The target is large ribosomal subunit protein bL9 from a candidate division WOR-3 bacterium, or possibly one domain of it.

Target sequence: MKVYLLKDVPKVGKAGEIVEVSDGFARNYLIKNGLAEIATESLIKKLESEKRLAKSKVEHQKTKAEEIKKKIESIPEIVFEKASSKEGKIFGSVSSIEVMEELKKHGIHVEKQMIQMEHIKEIGTHNVKIKLHPGVEANLKIKVVPKEIANR

Starting binder, a 72-residue minibinder: SLEAVIATLREIFRSFRREVIEAIRDFIESGNFDPRAIRRLRRELRETYRDFREDLRVAFREAREEMMRALQ

This is the structural model for those sequences.
């Protein structure tokens, strides 16, 4: 008898799985105790259809993430002008929120949490990763230059 | 010059305000208020404040050095 598990059952399977067991074990233990229900042909077909739809949705999301990756990587660099000390430290920082806002100006919409960076506190070139989807990451070059406050 | 120092100070205060607001916003939006999360927020705010103080110290030091050089 095929049964759909409602809860994890040790040595039988996990919740959400269809398993084949003896009729007696199914009726007198699994179903009786609310651990499973009969896996009809209608239920099996529904679950298989739902699995295919979920897989297709994930592939679509990945394809959209790859398109965003191409847009990000087409940007040669993003430049920030910051007041800086004579030693090359910036006053303040460049944060992920500032990077997100700058990407928005390029027509690229990403969430702040996707931008994998620590606050940038130094002049120079910095590489930042943007995690768009599992297995899809974009690389962005950020250049921080001194803002001229006084000539010479 | 005085205008350059004021512009630098304005940027230091703007950066500090932004970082404090973002840290608090992230904490609230996380929905997690257990003691570990509170300790992390407090540490982050302390570090932000330390960076702010250091920025002020360096900015005033450099302004003083420019004035002393100009008086020579």
């Amino acid at each position: 008898m095929k049964v759909y598990l409602l809860k994890d059952v040790p040595k039988v399977g996990k919740a959400g799985e269809i398993v084949e067991v003896s009729d007696g074990f199914a009726r007198n233990y699994l179903i009786k105790n609310g651990l499973a229900e009969i896996a009809t042909e209608s239920l099996i077909k529904k679950l298989e259809s739902e699995k295919r739809l979920a897989k297709s949705k994930v592939e679509h999301q990945k394809t959209k993430a790859e398109e965003i990756k191409k847009k990000i990587e087409s940007i040669p660099e993003i430049v920030f002008e910051k007041a800086s000390s004579k030693e090359g430290k910036i006053f303040g920082s460049v944060s992920s929120i500032e990077v997100m806002e700058e990407l928005k100006k390029h027509g690229i919409h990403v969430e702040k949490q996707m931008i994998q960076m620590e606050h940038i506190k130094e002049i120079g070139t910095h590489n930042v990763k943007i995690k768009l989807h599992p297995g899809v990451e974009a690389n962005l070059k950020i250049k921080v230059v001194p803002k001229e406050i006084a000539n010479r | 010059s005085l205008e350059a120092v004021i512009a630098t100070l304005r940027e230091i205060f703007r950066s500090f305000r932004r970082e404090v607001i973002e840290a608090i916003r992230d904490f609230i939006e996380s929905g997690n208020f257990d003691p570990r999360a509170i300790r992390r927020l407090r540490r982050e705010l302390r570090e932000t404040y330390r960076d702010f103080r250091e920025d002020l110290r360096v900015a005033f030091r450099e302004a003083r050095e420019e004035m002393m050089r100009a008086l020579q």

The site centers on the target's loop around Phe91, flanked by Lys86, Ile97, Glu98, Lys112 and His119. Two binder helices lie against it. Every structure and binding outcome here is a computed prediction, not a measurement.

Each variant is compared with the template, the best design so far, and a change is kept only where stated. Residues numbered up to 72 are the binder's, and all higher numbers are the target's.

## Variant 1

Q: In the first helix, Ala4 rests on the target's Ile149, while Glu19 hydrogen-bonds to Ser93 and lies against His119. What is the verdict on Ala4 to Gln with Glu19 to Lys?

A: Detrimental, the prediction says. Gln4 only grazes Asn151, and the binder's Glu11 loses its salt bridge to Lys147. Lys19 keeps the old partners despite its reversed charge, so either that charge or the lost packing could be responsible.

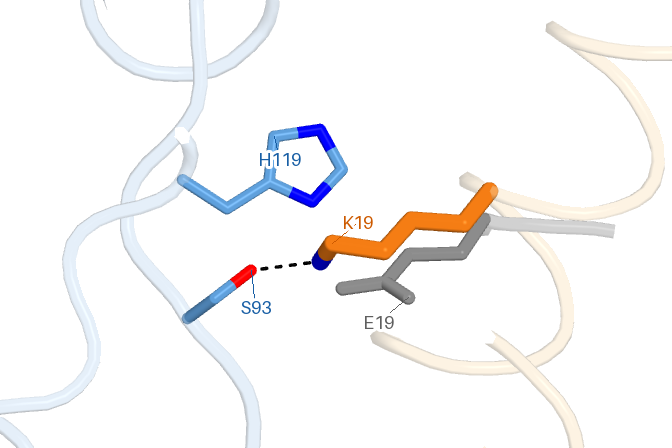
Glu19 to Lys beside Ser93 and His119, with the old side chain gray, the new one orange and target residues blue. Only one of the repeated predictions is pictured each time, with dashes for its possible hydrogen bonds; the text follows the consensus of the predictions, so the two can differ.

## Variant 2

Q: In the second helix, Ala59 touches Phe91, while Glu62 lies against Ser85 and Lys86 and hydrogen-bonds to the Lys86 backbone. Is Ala59 to Met with Glu62 to Met deleterious to binding?

A: Yes, it is predicted to be. Both methionines reach Phe91, but Met62 lets go of Lys86. Added hydrophobic contact apparently does not make up for that.

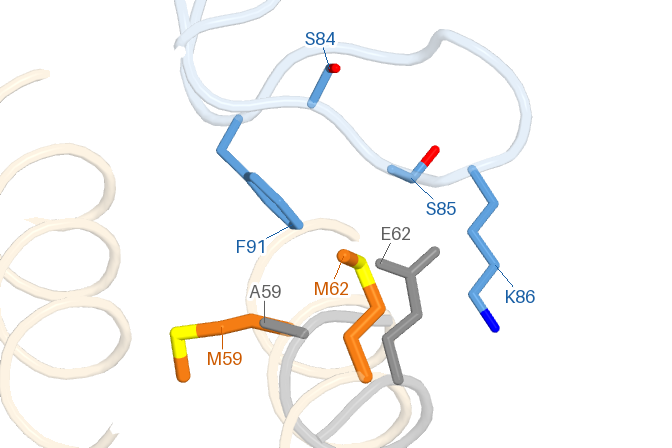
Glu62 to Met and Ala59 to Met near Ser85, Lys86 and Phe91.

## Variant 3

Q: In the first helix, Glu11 pairs with Lys147, while Arg18 lies on Ile97 and forms a salt bridge with Glu98. Were the binder to carry Glu11 to Gln and Arg18 to Tyr, how would it fare?

A: Likely better, and this becomes the template. Gln11 settles against Lys82 and Ala83 and hydrogen-bonds to the backbones of Ala83 and Phe91. Tyr18 covers Ile97 and Glu98. A neutral amide can both donate and accept hydrogen bonds, which may suit this exposed backbone, though the changes share the credit.

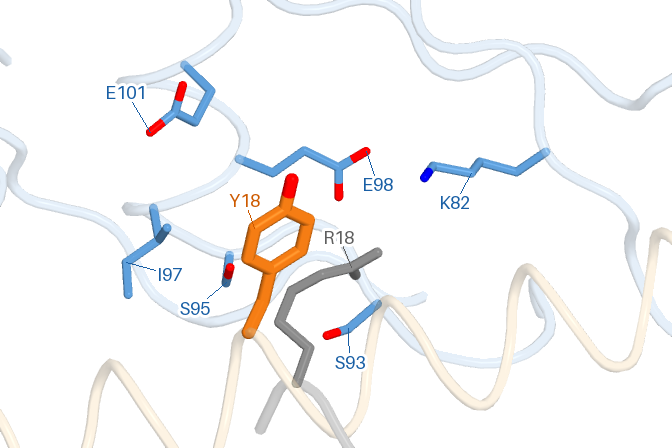
Arg18 to Tyr near Ile97, Glu98 and Glu101.

## Variant 4

Q: Glu22, in the first helix, hydrogen-bonds to Ser96 and His119, and Glu62 holds Lys86. Would swapping in Glu22 to Asp and Glu62 to Val improve the design?

A: No, it is a predicted setback. Asp22 keeps His119 and gains a salt bridge to Lys112, but loses Ser96, plausibly because it is shorter. Val62 has no polar side chain and leaves Lys86, as does the binder's Glu65.

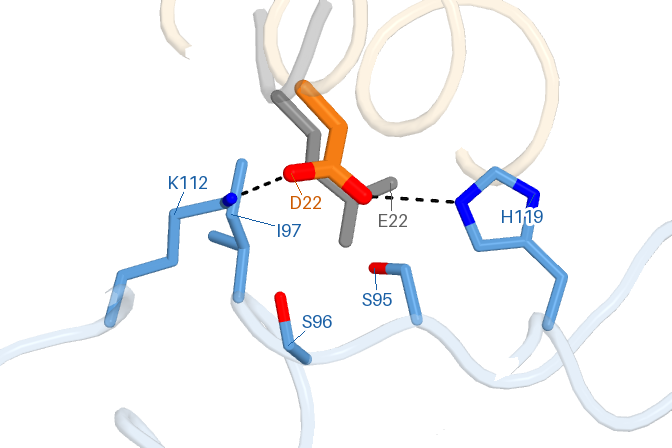
Glu22 to Asp among Ser96, Ile97, Lys112 and His119.

## Variant 5

Q: In the second helix, Asp51 forms a salt bridge with Lys121, and Glu62 meets Ser85 and Lys86. What is the verdict on Asp51 to Ser with Glu62 to Asn?

A: Strongly detrimental in the model. Ser51 holds Lys121 by a hydrogen bond alone, Asn62 just brushes Phe91, and Glu65 parts from Lys86. Weakening the attraction to both lysines at once may explain the large drop.

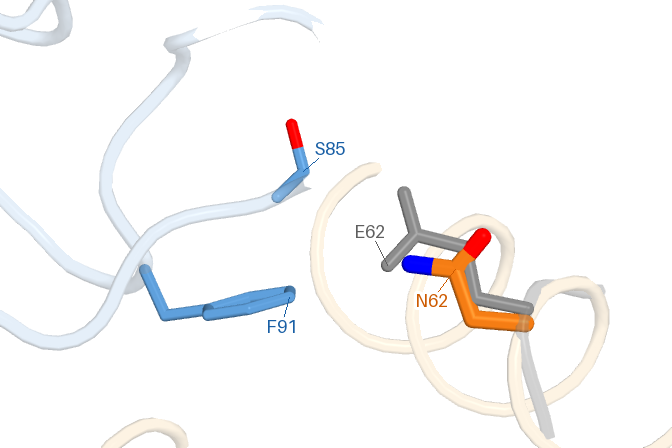
Glu62 to Asn near Ser85 and Phe91, with the old binder laid onto the new pose.

## Variant 6

Q: In the first helix, Thr8 touches Ala83 and Phe91, and Arg25 lies against Lys112. Is Thr8 to Ile with Arg25 to Thr deleterious?

A: No, it is predicted to be advantageous and becomes the template. Ile8 sits on Phe91, Thr25 hydrogen-bonds to Lys112, and the binder's Ser1 bonds to the Ala150 backbone. A more hydrophobic neighbor for the ring and the removal of a positive charge beside a lysine could each help.

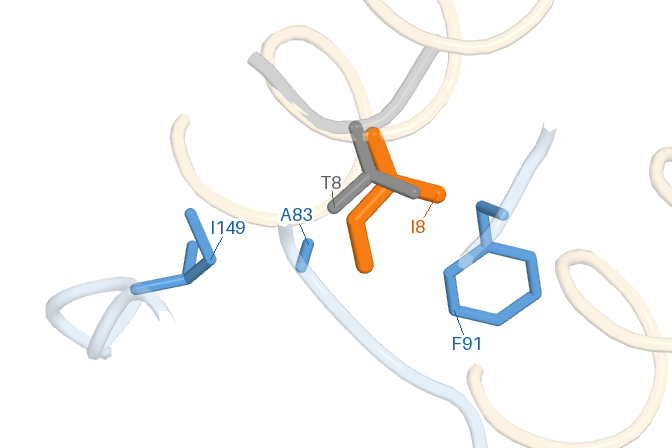
Thr8 to Ile near Ala83, Phe91 and Ile149.

## Variant 7

Q: Ile12 and Val58 touch Phe91 from different helices. How would a binder with Ile12 to Leu and Val58 to Pro fare?

A: Likely far worse. Leu12 still meets Phe91, but Pro58 finds no lasting partner, and nearby Asp55, Arg61 and Glu62 all shed contacts. Proline lacks the backbone hydrogen that a helix needs, so distortion of the second helix is a plausible cause.

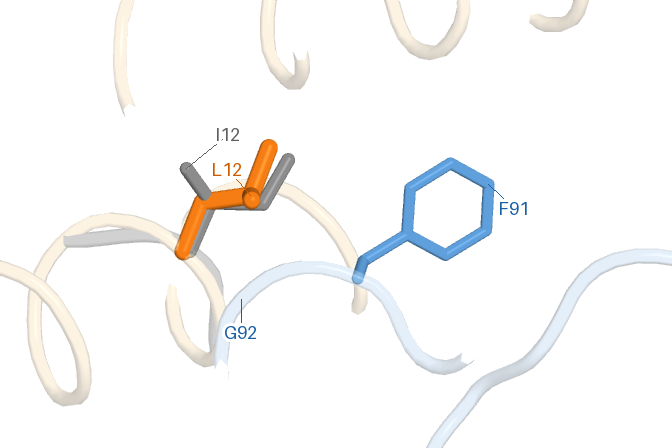
Ile12 to Leu beside Phe91 and Gly92.

## Variant 8

Q: Ala7, in the first helix, grazes Ile149, and Glu62 bonds to the Lys86 backbone. Would Ala7 to Thr with Glu62 to Gln be an improvement?

A: No, the predicted move is lateral, and the template stays. Thr7 meets Lys147 and Glu29 pairs with Lys112, while Gln62 only skims Phe91 and salt bridges to Lys86 and Glu87 vanish. The gains may offset the losses, but evidently the Glu62 contacts are not indispensable.

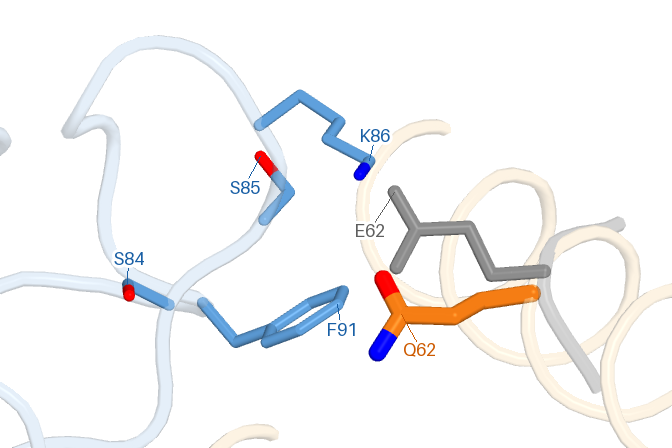
Glu62 to Gln near Ser85, Lys86 and Phe91.

## Variant 9

Q: Gln11 bonds to the backbones of Ala83 and Phe91, and Thr25 to Lys112. What is the verdict on Gln11 to Asp with Thr25 to Glu?

A: Predicted to be severely detrimental. Asp11 keeps Ala83 and pairs with Lys147, but loses the Phe91 bond. Glu25 touches Lys112 without a salt bridge. One possible reason for the drop is that a carboxylate cannot donate a hydrogen bond as an amide does.

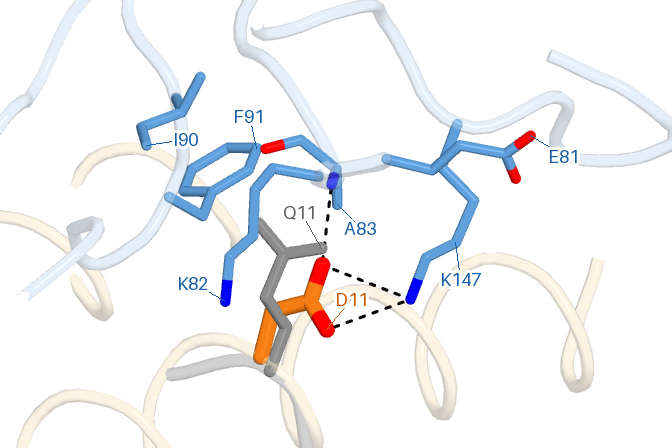
Gln11 to Asp near Lys82, Ala83, Phe91 and Lys147.

## Variant 10

Q: Glu19 meets Ser93 and His119, and Glu65, in the second helix, pairs with Lys86. Is Glu19 to Trp with Glu65 to Arg deleterious?

A: Yes, the model finds it greatly so. Trp19 hydrogen-bonds to both Ser93 and His119, but Glu22 loses the Ser96 backbone and Asp55 replaces Asp51 at Lys121. Arg65 has no stable contact. The bulky indole may displace its neighbors, and Lys86 may repel the arginine.

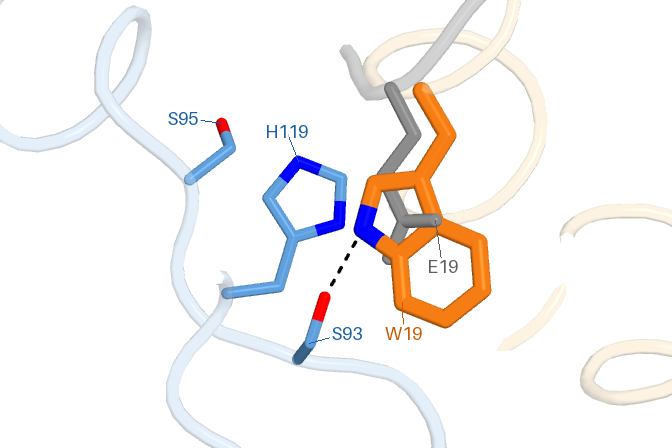
Glu19 to Trp beside Ser93, Ser95 and His119.

## Variant 11

Q: Glu3, early in the first helix, has no regular partner, while Tyr18 covers Ile97 and Glu98. How would Glu3 to Asp with Tyr18 to Arg fare?

A: Likely on par with the template, which is retained. Asp3 touches Arg152. Arg18 regains the Glu98 salt bridge but comes near the positive Lys82, and both it and Ile21 leave Ile97. Charge pairing and packing seem to trade about evenly.

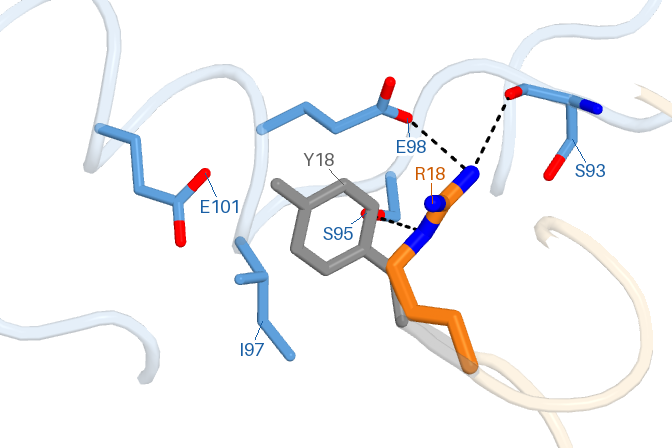
Tyr18 to Arg near Ile97, Glu98 and Glu101.

## Variant 12

Q: Asp26, in the first helix, pairs with Lys112, and Ala59 rests on Phe91. Would Asp26 to Glu with Ala59 to Pro improve matters?

A: No, a setback is expected. Glu26 preserves the salt bridge, whereas Pro59 hardly reaches Phe91, Arg61 loses Glu87 and Glu62 loses Ser85. This suggests that proline disturbs the second helix.

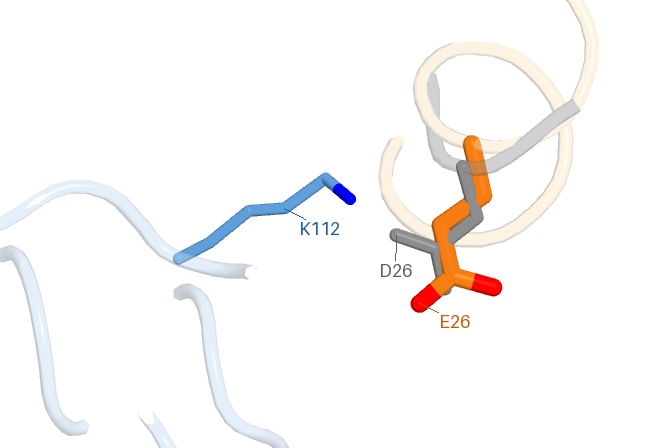
Asp26 to Glu beside Lys112.

## Variant 13

Q: Gln11 holds the Ala83 and Phe91 backbones, and Tyr18 lies on Ile97 and Glu98. What is the verdict on restoring the starting residues, Gln11 to Glu and Tyr18 to Arg?

A: Detrimental, as modeled. Glu11 pairs with Lys82 but gives up its backbone bonds and approaches the negative Glu98. Arg18 behaves as in variant 11, where it brought no net cost, so the lost amide is the likelier cause.

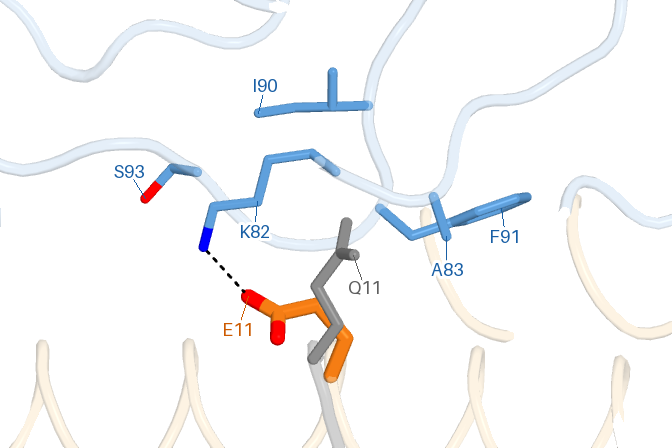
Gln11 to Glu near Lys82, Ala83 and Phe91.

## Variant 14

Q: Ser15, midway along the first helix, sits against Gly92 and hydrogen-bonds to Ser93, while Glu65 pairs with Lys86. Is Ser15 to Pro with Glu65 to Ile deleterious?

A: Yes, by a large predicted margin. The binder cannot be placed reliably, so its new contacts are unknown. Proline removes the hydroxyl and may kink the helix at the center of the interface, while isoleucine cannot form a salt bridge.

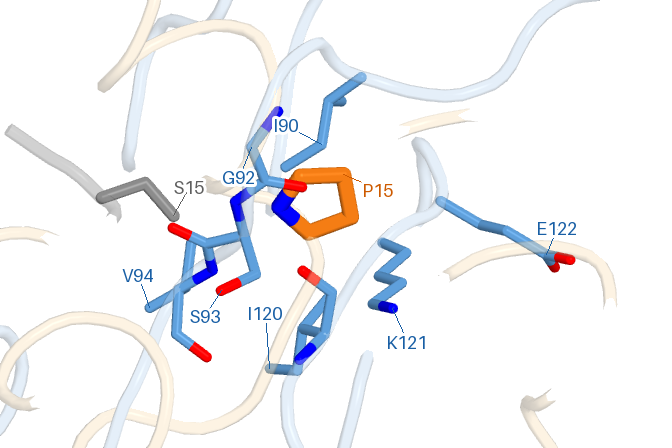
Ser15 to Pro near Gly92 and Ser93, with the variant laid onto the earlier design's pose.

## Variant 15

Q: Glu3 makes no lasting contact, and Tyr18 rests on Ile97 and Glu98. How would the binder fare with Glu3 to Trp and Tyr18 to His?

A: Likely about the same, so the template stands. Trp3 only brushes Arg152, His18 keeps the tyrosine's partners, and the binder's Arg14 pairs with Glu98 and Glu101. A smaller ring appears adequate here.

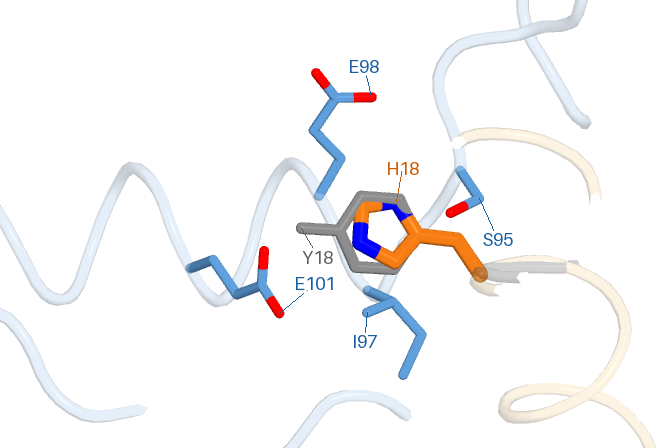
Tyr18 to His near Ile97, Glu98 and Glu101.

## Variant 16

Q: Gln11 bonds to the Ala83 and Phe91 backbones, and its neighbor Ile12 presses on Phe91. Would Gln11 to Glu with Ile12 to Val be an improvement?

A: No, it is a major predicted setback. Glu11 again trades backbone bonds for a Lys82 salt bridge and an unfavorable approach to Glu98. Val12 still touches Phe91, but its smaller side chain may cover less of the ring and compound the loss.

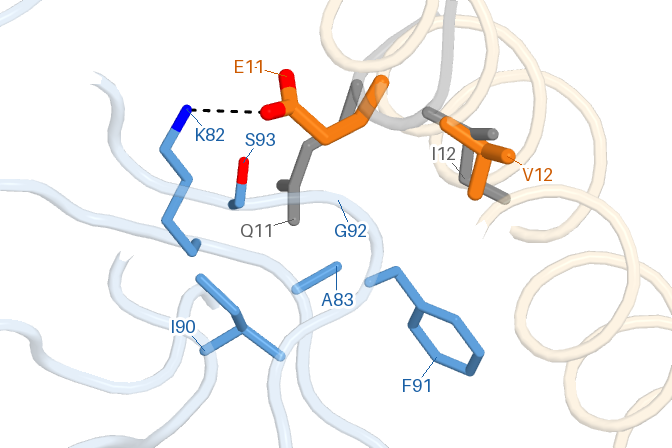
Gln11 to Glu and Ile12 to Val near Lys82, Ala83 and Phe91.

## Variant 17

Q: Ile8 and Val58 both contact Phe91. What is the verdict on Ile8 to Val with Val58 to Phe?

A: Detrimental in the prediction. Both still touch Phe91, and Phe58 adds Ser85, but Asp55 leaves Phe91 and Arg61 leaves Glu87. Shrinking one side chain and enlarging the other probably spoils the fit around the ring.

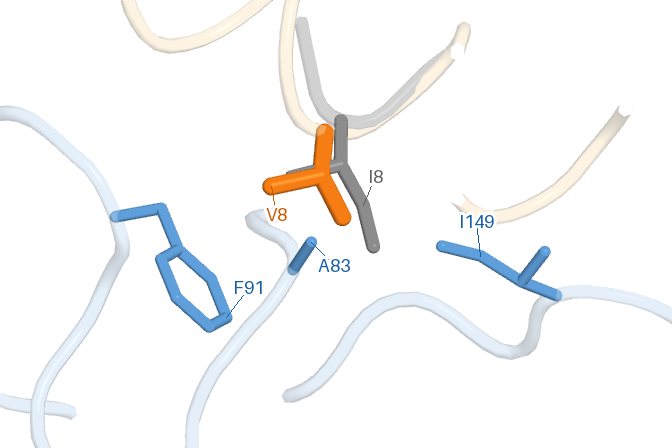
Ile8 to Val near Ala83, Phe91 and Ile149.

## Variant 18

Q: Glu19 meets Ser93 and His119, and Glu62 meets Ser85 and Lys86. Is Glu19 to Trp with Glu62 to Trp deleterious?

A: Yes, it is computed to be far worse. Trp19 bonds to Ser93 and His119, with the same losses at Glu22 and Asp51 as in variant 10. Trp62 abandons its loop partners for Phe91, which Asp55 no longer touches. Crowding is a likely explanation.

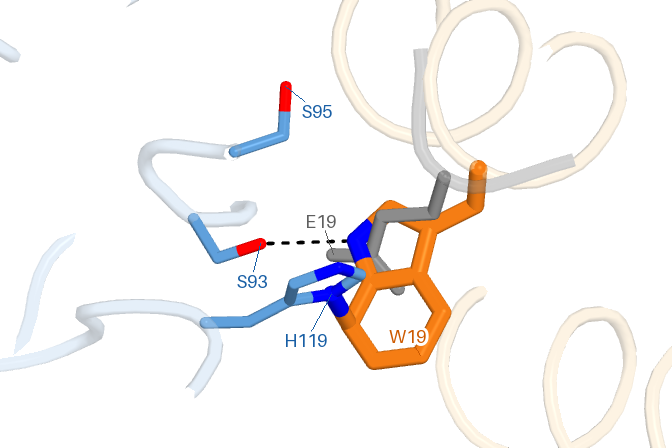
Glu19 to Trp near Ser93, Ser95 and His119.

## What the target wants

The best design is variant 6, which carries Thr8 to Ile, Glu11 to Gln, Arg18 to Tyr and Arg25 to Thr. It is predicted to bind far better than the start, with a confidently modeled interface.

Final binder: SLEAVIAILRQIFRSFRYEVIEAITDFIESGNFDPRAIRRLRRELRETYRDFREDLRVAFREAREEMMRALQ

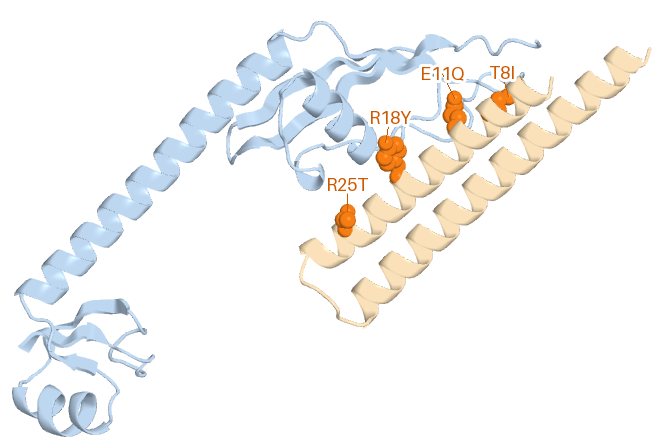
The whole final complex, with the target pale blue, the binder pale orange and side chains that differ from the start as orange spheres.

Because the changes come in pairs, single-position preferences are inferences. The predictions favor a close hydrophobic fit around the target's Phe91, from Ile8, Ile12, Val58 and Ala59. They also favor polar groups matched to the adjoining loops: a neutral amide at 11, a small hydroxyl at 15, and glutamates at 19 and 22 for Ser93, Ser96 and His119.

Toward the edges, they favor acids facing lysines: Asp26 at Lys112, Asp51 at Lys121, and Glu62 and Glu65 at Lys86. Neutral Thr25 also suits Lys112. Glutamine at 62 is tolerated in one pairing, position 18 accepts Tyr, His or Arg, and position 3 seems permissive.

The predictions weigh against proline within the helices, an acid at 11, and bulky hydrophobic replacements at 19, 58, 59 or 62. An added salt bridge or ring contact seems to be worth little when it costs backbone hydrogen bonds or displaces its neighbors.